# Interface replacements in an antibody Fv against a bacterial toxin

The starting design is an antibody Fv modelled against a bacterial toxin, or possibly one domain of it.

Target: MKYNWDIQKNELLKKERGITFERICVAIEQGRILDILEHPDKKTYGNQKLYVLEIDSYVWVVPFRDDEYSETRFLITAFPSRKLQKIYKRGNP

Starting design: VH: QVQLVQSGAEVKKPGASVKVSCKASGYNIKYYSTNWMRQAPGQGLEWMGWINANNGLTTYADKFQGRVTFTLDTSISTAYMELSRLRSDDTAVYYCARPDVLDYDDDDVKWGQGTLVTVSS VL: DVVMTQSPLSLPVTLGQPASISCRSSQSLVDSIGITYLHWYLQKPGQSPQLLIYLASKRAWGVPDRFSGSGSGTDFTLKISRVEAEDVGVYYCMQSFSLTYTFGQGTKLEIK

Folding the sequences together gives this model.
Amino acid sequence: MKYNWDIQKNELLKKERGITFERICVAIEQGRILDILEHPDKKTYGNQKLYVLEIDSYVWVVPFRDDEYSETRFLITAFPSRKLQKIYKRGNP
Amino acid sequence: QVQLVQSGAEVKKPGASVKVSCKASGYNIKYYSTNWMRQAPGQGLEWMGWINANNGLTTYADKFQGRVTFTLDTSISTAYMELSRLRSDDTAVYYCARPDVLDYDDDDVKWGQGTLVTVSS
Amino acid sequence: DVVMTQSPLSLPVTLGQPASISCRSSQSLVDSIGITYLHWYLQKPGQSPQLLIYLASKRAWGVPDRFSGSGSGTDFTLKISRVEAEDVGVYYCMQSFSLTYTFGQGTKLEIK
């Protein structure tokens, strides 16, 4: 599986949220995946799924889409989730 | 809901320093950059820089390099901007903001109410 | 730095008439997946700036549909289909494409 992303988006995530897609890839490779969800807005984003990741003890959501022909997974954005932090961290005793 | 509340107005002499606080609520200030802007009387908006606690990085606009310092205290959800060696042309309203719109459907942008800093001899 | 240029800088408008504000960037604000990092703010008299339009064309929550944004690349437009008294203030475009934010000079909208 190859991972790809928009280079400018990656720089903006670093600036605005202190996260990079490189760091996200490391978390995925380390097995820090809490869940993989369907995108809730299938009308607009039906080709997307969501990684739910644990990164430095916090929950991050990373929407992605796949290119079947190139085996490339395109990482779209990343946001910290207070909602999912409560759900997944509370549910892991 | 996201809210940013700033410290009150200040009057300073040339050569002094000022420190403006910005208390955030409704989000985790660690994971979103805090940006600082200012607006001199009758003038447009000017970006001063940003700080992010998640990566420990700070960027200052070139004009303010060497005179401005941003800090954070995440335990009380508060950002600070300190501007030193004040001049009369530093008289302005100073704003903190979280202007992040990277999620395509997120419009949770918020600006603080502003802090007037007056520099007069 | 990305230079943002607004026109006009002063915009007197008759109540109920349309208004149009132009913003040009010194470089493209569009990423490789087609997202445009151009935003519009309104600063009403005595208030802090408030977001009107984000990502070139999306209305912020609570913004009336008489406000619309369009454009891509380097040329952008904010339109008000029918100006109301509450629309008075200074309108700014702002780019978040680069690591530094930059604002246009502002367009002061007044009812004549």

Numbering is sequential along each chain. Antibody residues are marked heavy or light, and all others belong to the target. Every structure and binding outcome here is a computational prediction, with no laboratory measurement behind it.

The Fv sits over the target helix spanning Gln8 to Arg17. Heavy Leu102 lies along this helix, heavy Asp100 and Asp103 form salt bridges with target Arg17, and heavy Tyr31 rests on a neighbouring patch of Tyr58, Trp60 and Pro80. Each mutant is compared with the baseline, the best design up to that point.

## Heavy G26R/Y32V

The backbone of heavy Gly26 hydrogen-bonds to target Arg82, and heavy Tyr32 lies against Arg17 and Pro80. With arginine and valine in their places, predicted binding is far weaker, and no reliable pose emerges. Repulsion from Arg82 or lost aromatic packing could be responsible.

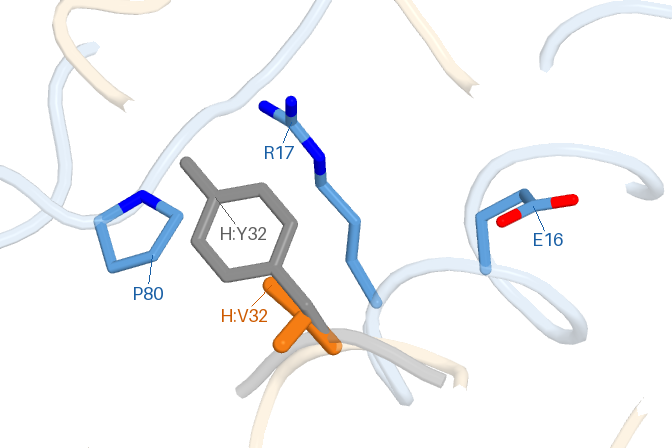
Heavy Y32V near target Arg17 and Pro80, with the old side chain gray, the new one orange and target residues blue. Throughout, dashed lines are the polar contacts of just the one model drawn; the text goes by what most predictions agree on, which may be fewer bonds.

## Heavy Y27Q/D103Y

This mutant replaces heavy Tyr27, which grazes Arg82, and heavy Asp103, which pairs with Arg17 and touches Phe79. It is predicted to bind much worse, and its placement is uncertain. Removing the salt bridge is a plausible cause.

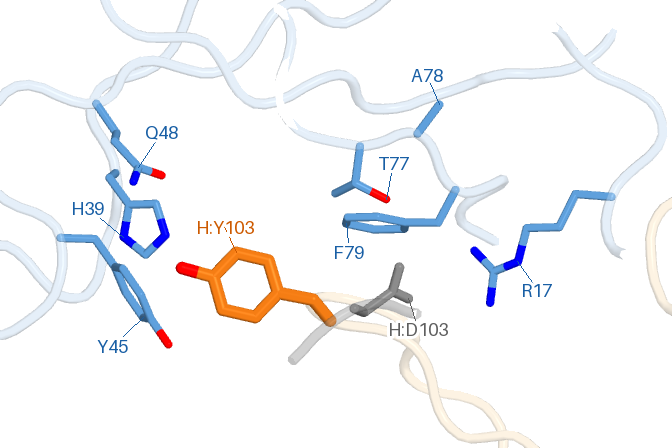
Heavy D103Y near target Arg17, Thr77 and Phe79.

## Heavy N54Y/light S96Q

Heavy Asn54 hydrogen-bonds to the backbone of Arg17 and Gly18, while light Ser96 scarcely reaches Leu12. Predicted affinity rises with tyrosine and glutamine, and both enter the baseline.

Heavy Tyr54 covers Gly18, Asp56 and Trp60 and hydrogen-bonds to Asp56, and light Gln96 bonds to Glu16. The longer side chains probably reach partners the shorter ones cannot, outweighing lost contacts of heavy Asn52 with Glu16 and heavy Tyr104 with Ile76.

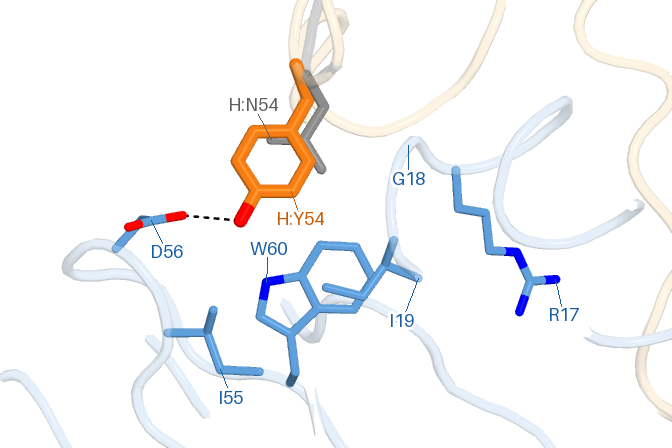
Heavy N54Y near target Gly18, Asp56 and Trp60.

## Heavy Y31I/light Y101D

Isoleucine replaces heavy Tyr31 on Tyr58, Trp60 and Pro80, and aspartate replaces light Tyr101, which touches Lys15 and hydrogen-bonds to Glu16. The mutant is predicted to bind better and becomes the baseline.

Heavy Ile31 holds the same patch and adds Arg17, while heavy Tyr54 gains contact with Tyr58 and a hydrogen bond to Trp60. Light Asp101 forms a salt bridge with Lys15, despite lying near the like-charged Glu16. Both the new charge pair and extra room for heavy Tyr54 may contribute.

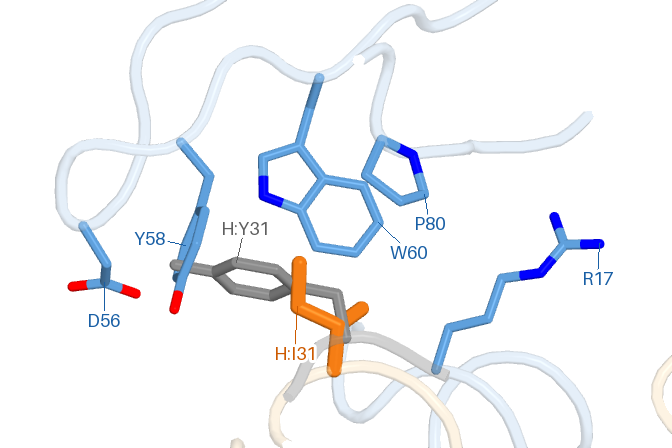
Heavy Y31I near target Tyr58, Trp60 and Pro80.

## Heavy Y54E/light S32R

Heavy Tyr54, spanning Gly18, Asp56, Tyr58 and Trp60, becomes glutamate, and light Ser32, hydrogen-bonded to Asp6, becomes arginine. Predicted affinity falls sharply, leaving no dependable pose. Glutamate may both forfeit the ring's packing and repel Asp56.

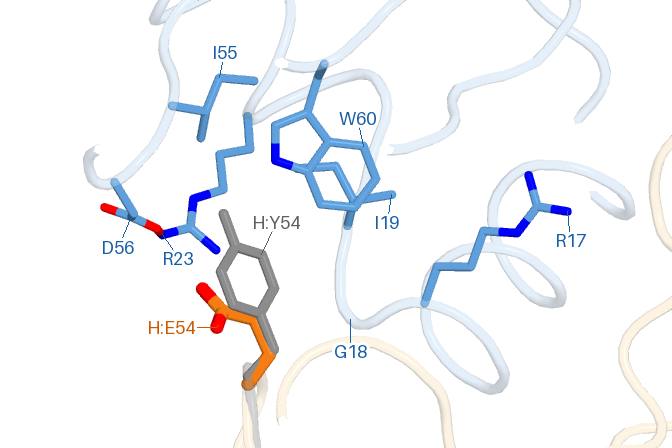
Heavy Y54E near target Gly18, Asp56 and Trp60.

## Heavy G26W/light Y37I

Tryptophan replaces heavy Gly26, whose backbone bonds to Arg82, and isoleucine replaces light Tyr37, which rests on Leu12. Predicted binding is much weaker, and the new contacts are uncertain. Both mutants lacking heavy Gly26 fare badly, so the loop may need glycine's flexibility, though neither isolates it.

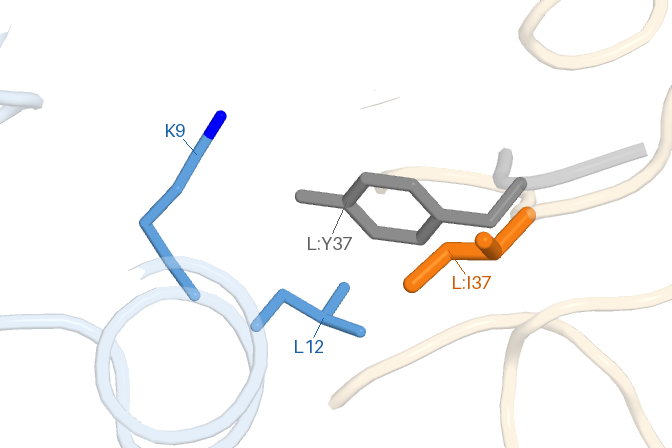
Light Y37I, laid onto the baseline's pose, near target Lys9 and Leu12.

## Heavy W50D/L102W

Heavy Trp50 lies against Lys15, and heavy Leu102 nestles among Leu12, Leu13, Glu16 and Arg17. With aspartate and tryptophan there, the Fv is predicted to bind far worse and cannot be placed reliably. Aspartate offers little packing surface, and tryptophan may be too bulky for the leucine's site.

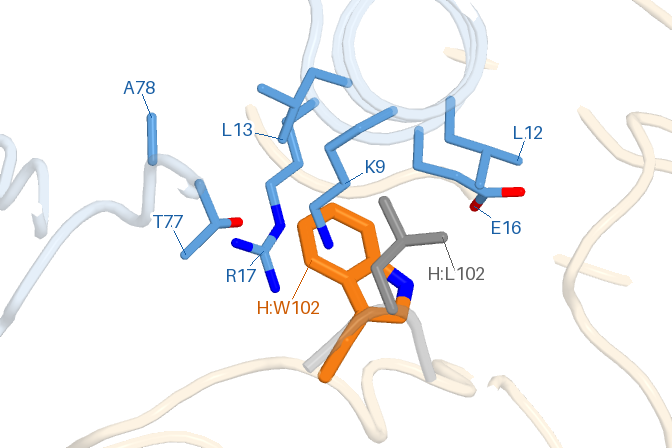
Heavy L102W near target Leu12, Leu13, Glu16 and Arg17.

## Heavy Y54T/light L99Y

Threonine replaces heavy Tyr54 beside Asp56, Tyr58 and Trp60, and tyrosine replaces light Leu99 on Glu11 and Lys15. Predicted affinity falls steeply. Heavy Thr54 retains only Gly18, and light Tyr99 only Lys15. A new hydrogen bond from light Tyr37 to Lys9 apparently cannot offset the lost packing.

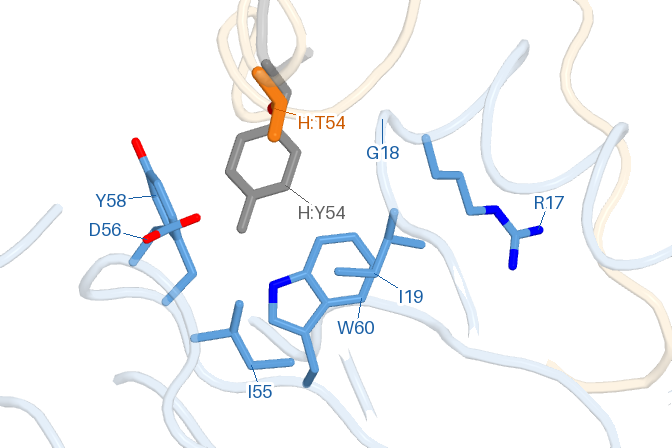
Heavy Y54T near target Gly18, Asp56, Tyr58 and Trp60.

## Heavy I31W/Y54Q

Heavy Ile31 and heavy Tyr54, which share target Tyr58 and Trp60, become tryptophan and glutamine. The result is far weaker predicted binding. Heavy Trp31 keeps the aromatic patch but loses Arg17, and heavy Gln54 engages only Gly18. The shortened reach at heavy position 54 is again a likely contributor.

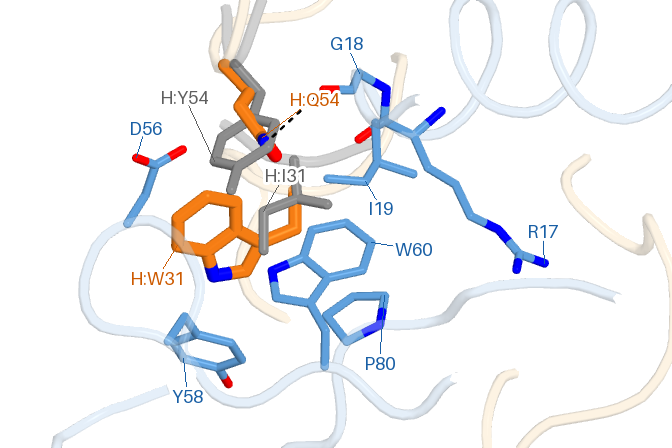
Heavy I31W/Y54Q near target Gly18, Tyr58, Trp60 and Pro80.

## Heavy Y54V/D100M

Valine replaces heavy Tyr54 at the aromatic patch, and methionine replaces heavy Asp100, which pairs with Arg17 but sits near Glu16. This mutant is predicted to bind much worse, with no trustworthy pose. Any relief of repulsion from Glu16 seems small beside losing the ring and the salt bridge.

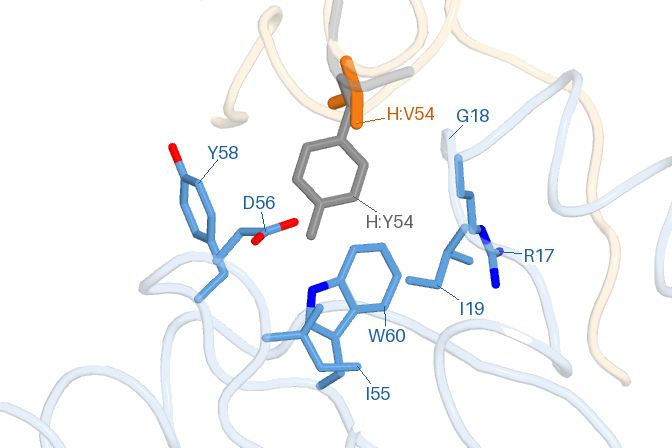
Heavy Y54V near target Asp56, Tyr58 and Trp60.

## Heavy N52Y/light F97T

Heavy Asn52 skims Lys15 through Gly18, and light Phe97 leans on Gln8. Substituting tyrosine and threonine makes predicted binding far weaker and leaves the pose unresolved. Tyrosine may crowd the end of the helix, while threonine would cover less of Gln8.

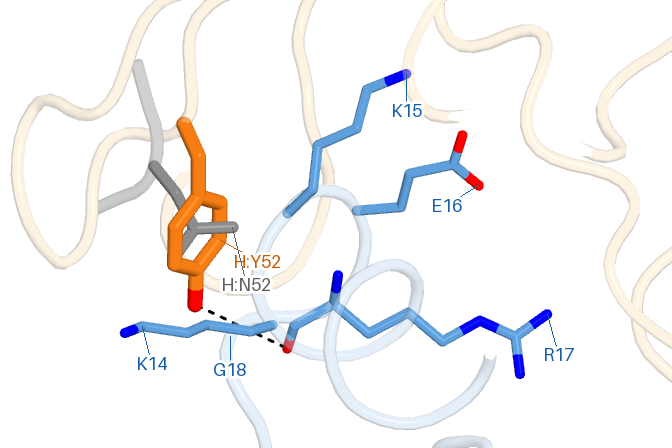
Heavy N52Y near target Lys14 through Gly18.

## Heavy S33K/light S32H

Heavy Ser33 hydrogen-bonds to the backbone of Lys15 and Glu16, and light Ser32 bonds to Asp6. With lysine and histidine, predicted affinity falls greatly, and no convincing complex forms. These close polar contacts probably suit small side chains, and lysine would also bring positive charge near Lys15.

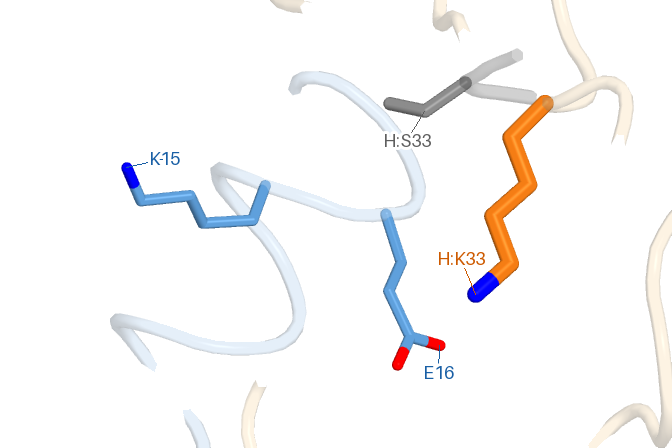
Heavy S33K near target Lys15 and Glu16.

## Light Q96S/F97L

Light Gln96, bonded to Glu16, reverts to serine, and light Phe97, against Gln8, becomes leucine. Predicted binding is weaker. Light Leu97 still touches Gln8 and adds a backbone hydrogen bond to it, whereas light Ser96 merely brushes Leu12. The lost Glu16 bond is a possible cause, although the missing ring may also matter.

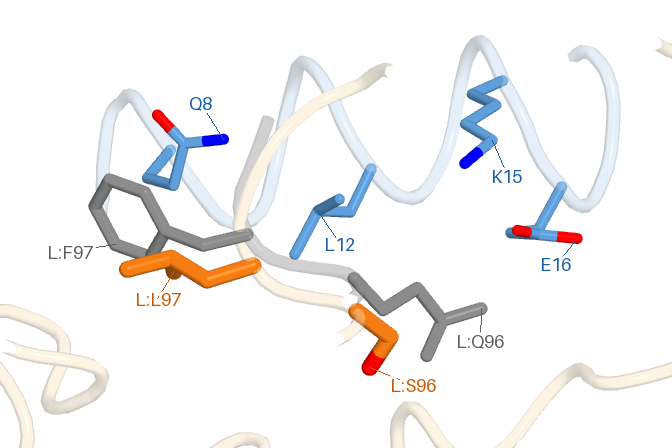
Light Q96S/F97L near target Gln8, Leu12 and Glu16.

## Heavy I31Y/light S32I

Heavy Ile31, on Arg17 and the aromatic patch, returns to tyrosine, and light Ser32, bonded to Asp6, becomes isoleucine. The mutant is predicted to bind worse.

Light Ile32 keeps the backbone bond to Asp6 but has no hydroxyl to offer it. Heavy Tyr31 misses Arg17, and heavy Tyr54 loses its Tyr58 contact and Trp60 hydrogen bond, suggesting that the two heavy positions are coupled.

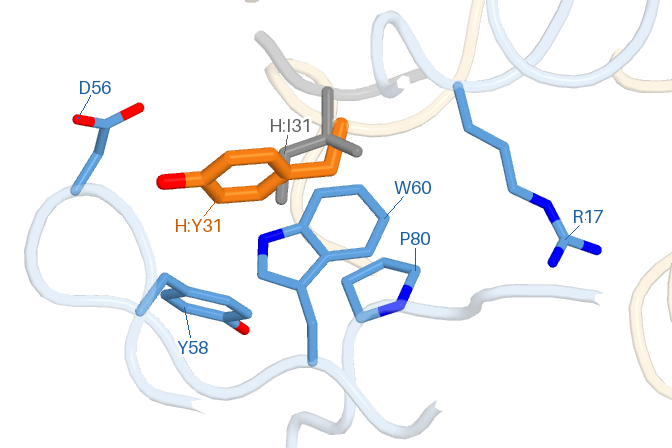
Heavy I31Y near target Arg17, Tyr58 and Trp60.

## Light I33T/L99V

Threonine replaces light Ile33 on Phe74, and valine replaces light Leu99 on Glu11 and Lys15. Predicted binding is stronger, and both replacements join the baseline.

The smaller residues keep those partners, and light Val99 adds a backbone hydrogen bond to Lys15. Heavy Asn35 now bonds to Glu16, and heavy Leu102 gains packing with Lys9 and a backbone bond to Thr77. Some packing elsewhere is lost, including heavy Leu57 on Lys14. Trimming the light chain may let the Fv settle differently around the helix.

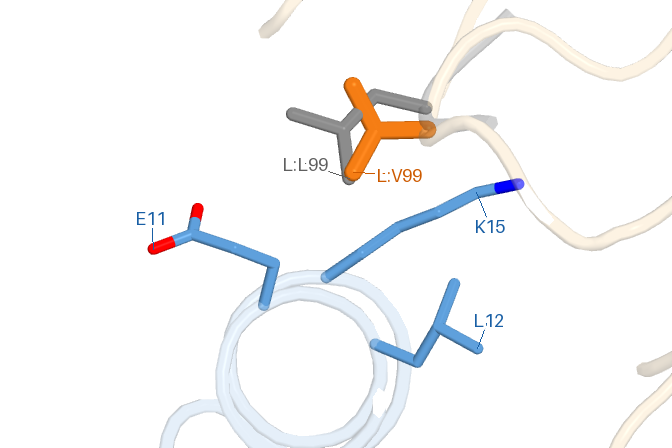
Light L99V near target Glu11, Leu12 and Lys15.

## Heavy I31Y/N55R

Heavy Ile31 rests on Tyr58, Trp60 and Pro80, and heavy Asn55 touches Gly18 and hydrogen-bonds to the Lys14 backbone. With tyrosine and arginine, predicted affinity falls sharply.

Heavy Arg55 keeps Gly18 but not the Lys14 bond, and heavy Tyr54 again loses its Tyr58 contact and Trp60 bond. Target Glu16 exchanges its bond with heavy Asn35 for bonds with heavy Ser33 and light Gln96, which apparently does not compensate.

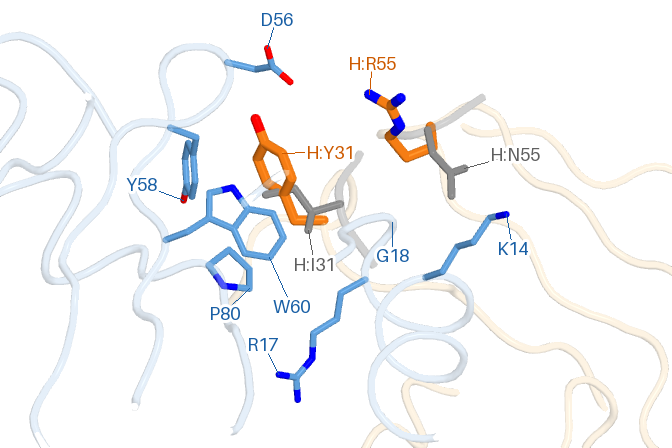
Heavy I31Y/N55R near target Lys14, Gly18, Tyr58 and Trp60.

## The resulting design and the target's preferences

The best design carries heavy Y31I/N54Y and light I33T/S96Q/L99V/Y101D. It is predicted to bind far better than the starting Fv, with a confidently modelled interface.

Final design: VH: QVQLVQSGAEVKKPGASVKVSCKASGYNIKIYSTNWMRQAPGQGLEWMGWINAYNGLTTYADKFQGRVTFTLDTSISTAYMELSRLRSDDTAVYYCARPDVLDYDDDDVKWGQGTLVTVSS VL: DVVMTQSPLSLPVTLGQPASISCRSSQSLVDSTGITYLHWYLQKPGQSPQLLIYLASKRAWGVPDRFSGSGSGTDFTLKISRVEAEDVGVYYCMQQFSVTDTFGQGTKLEIK

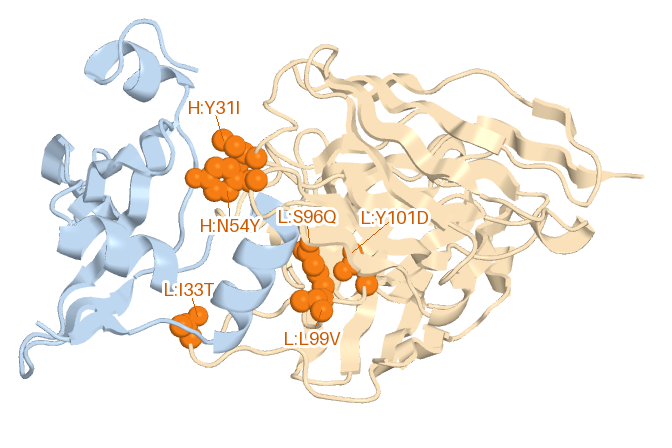
The whole final complex, with the target pale blue, the Fv pale orange and side chains that differ from the start as orange spheres.

Because the replacements come in pairs, preferences at single positions are inferred. At the target's aromatic patch, the predictions favor heavy Tyr54, whose ring packs while its hydroxyl bonds to Asp56 and Trp60, alongside a compact hydrophobic residue such as heavy Ile31.

Along the helix, they favor acidic partners for the basic residues: heavy Asp100 and Asp103 for target Arg17, and light Asp101 for Lys15. Heavy Leu102, Trp50 and Tyr32 and light Tyr37 and Phe97 supply the packing. Small polar side chains suit heavy positions 33 and 55 against the target backbone and light position 32 against Asp6. Target Glu16 suits a neutral hydrogen-bond donor, and modest side chains suffice at light positions 33 and 99.

The predictions disfavor non-aromatic residues at heavy position 54, removing the acids around Arg17, and adding bulk at heavy positions 26, 33, 52, 55 and 102 or light positions 32 and 99.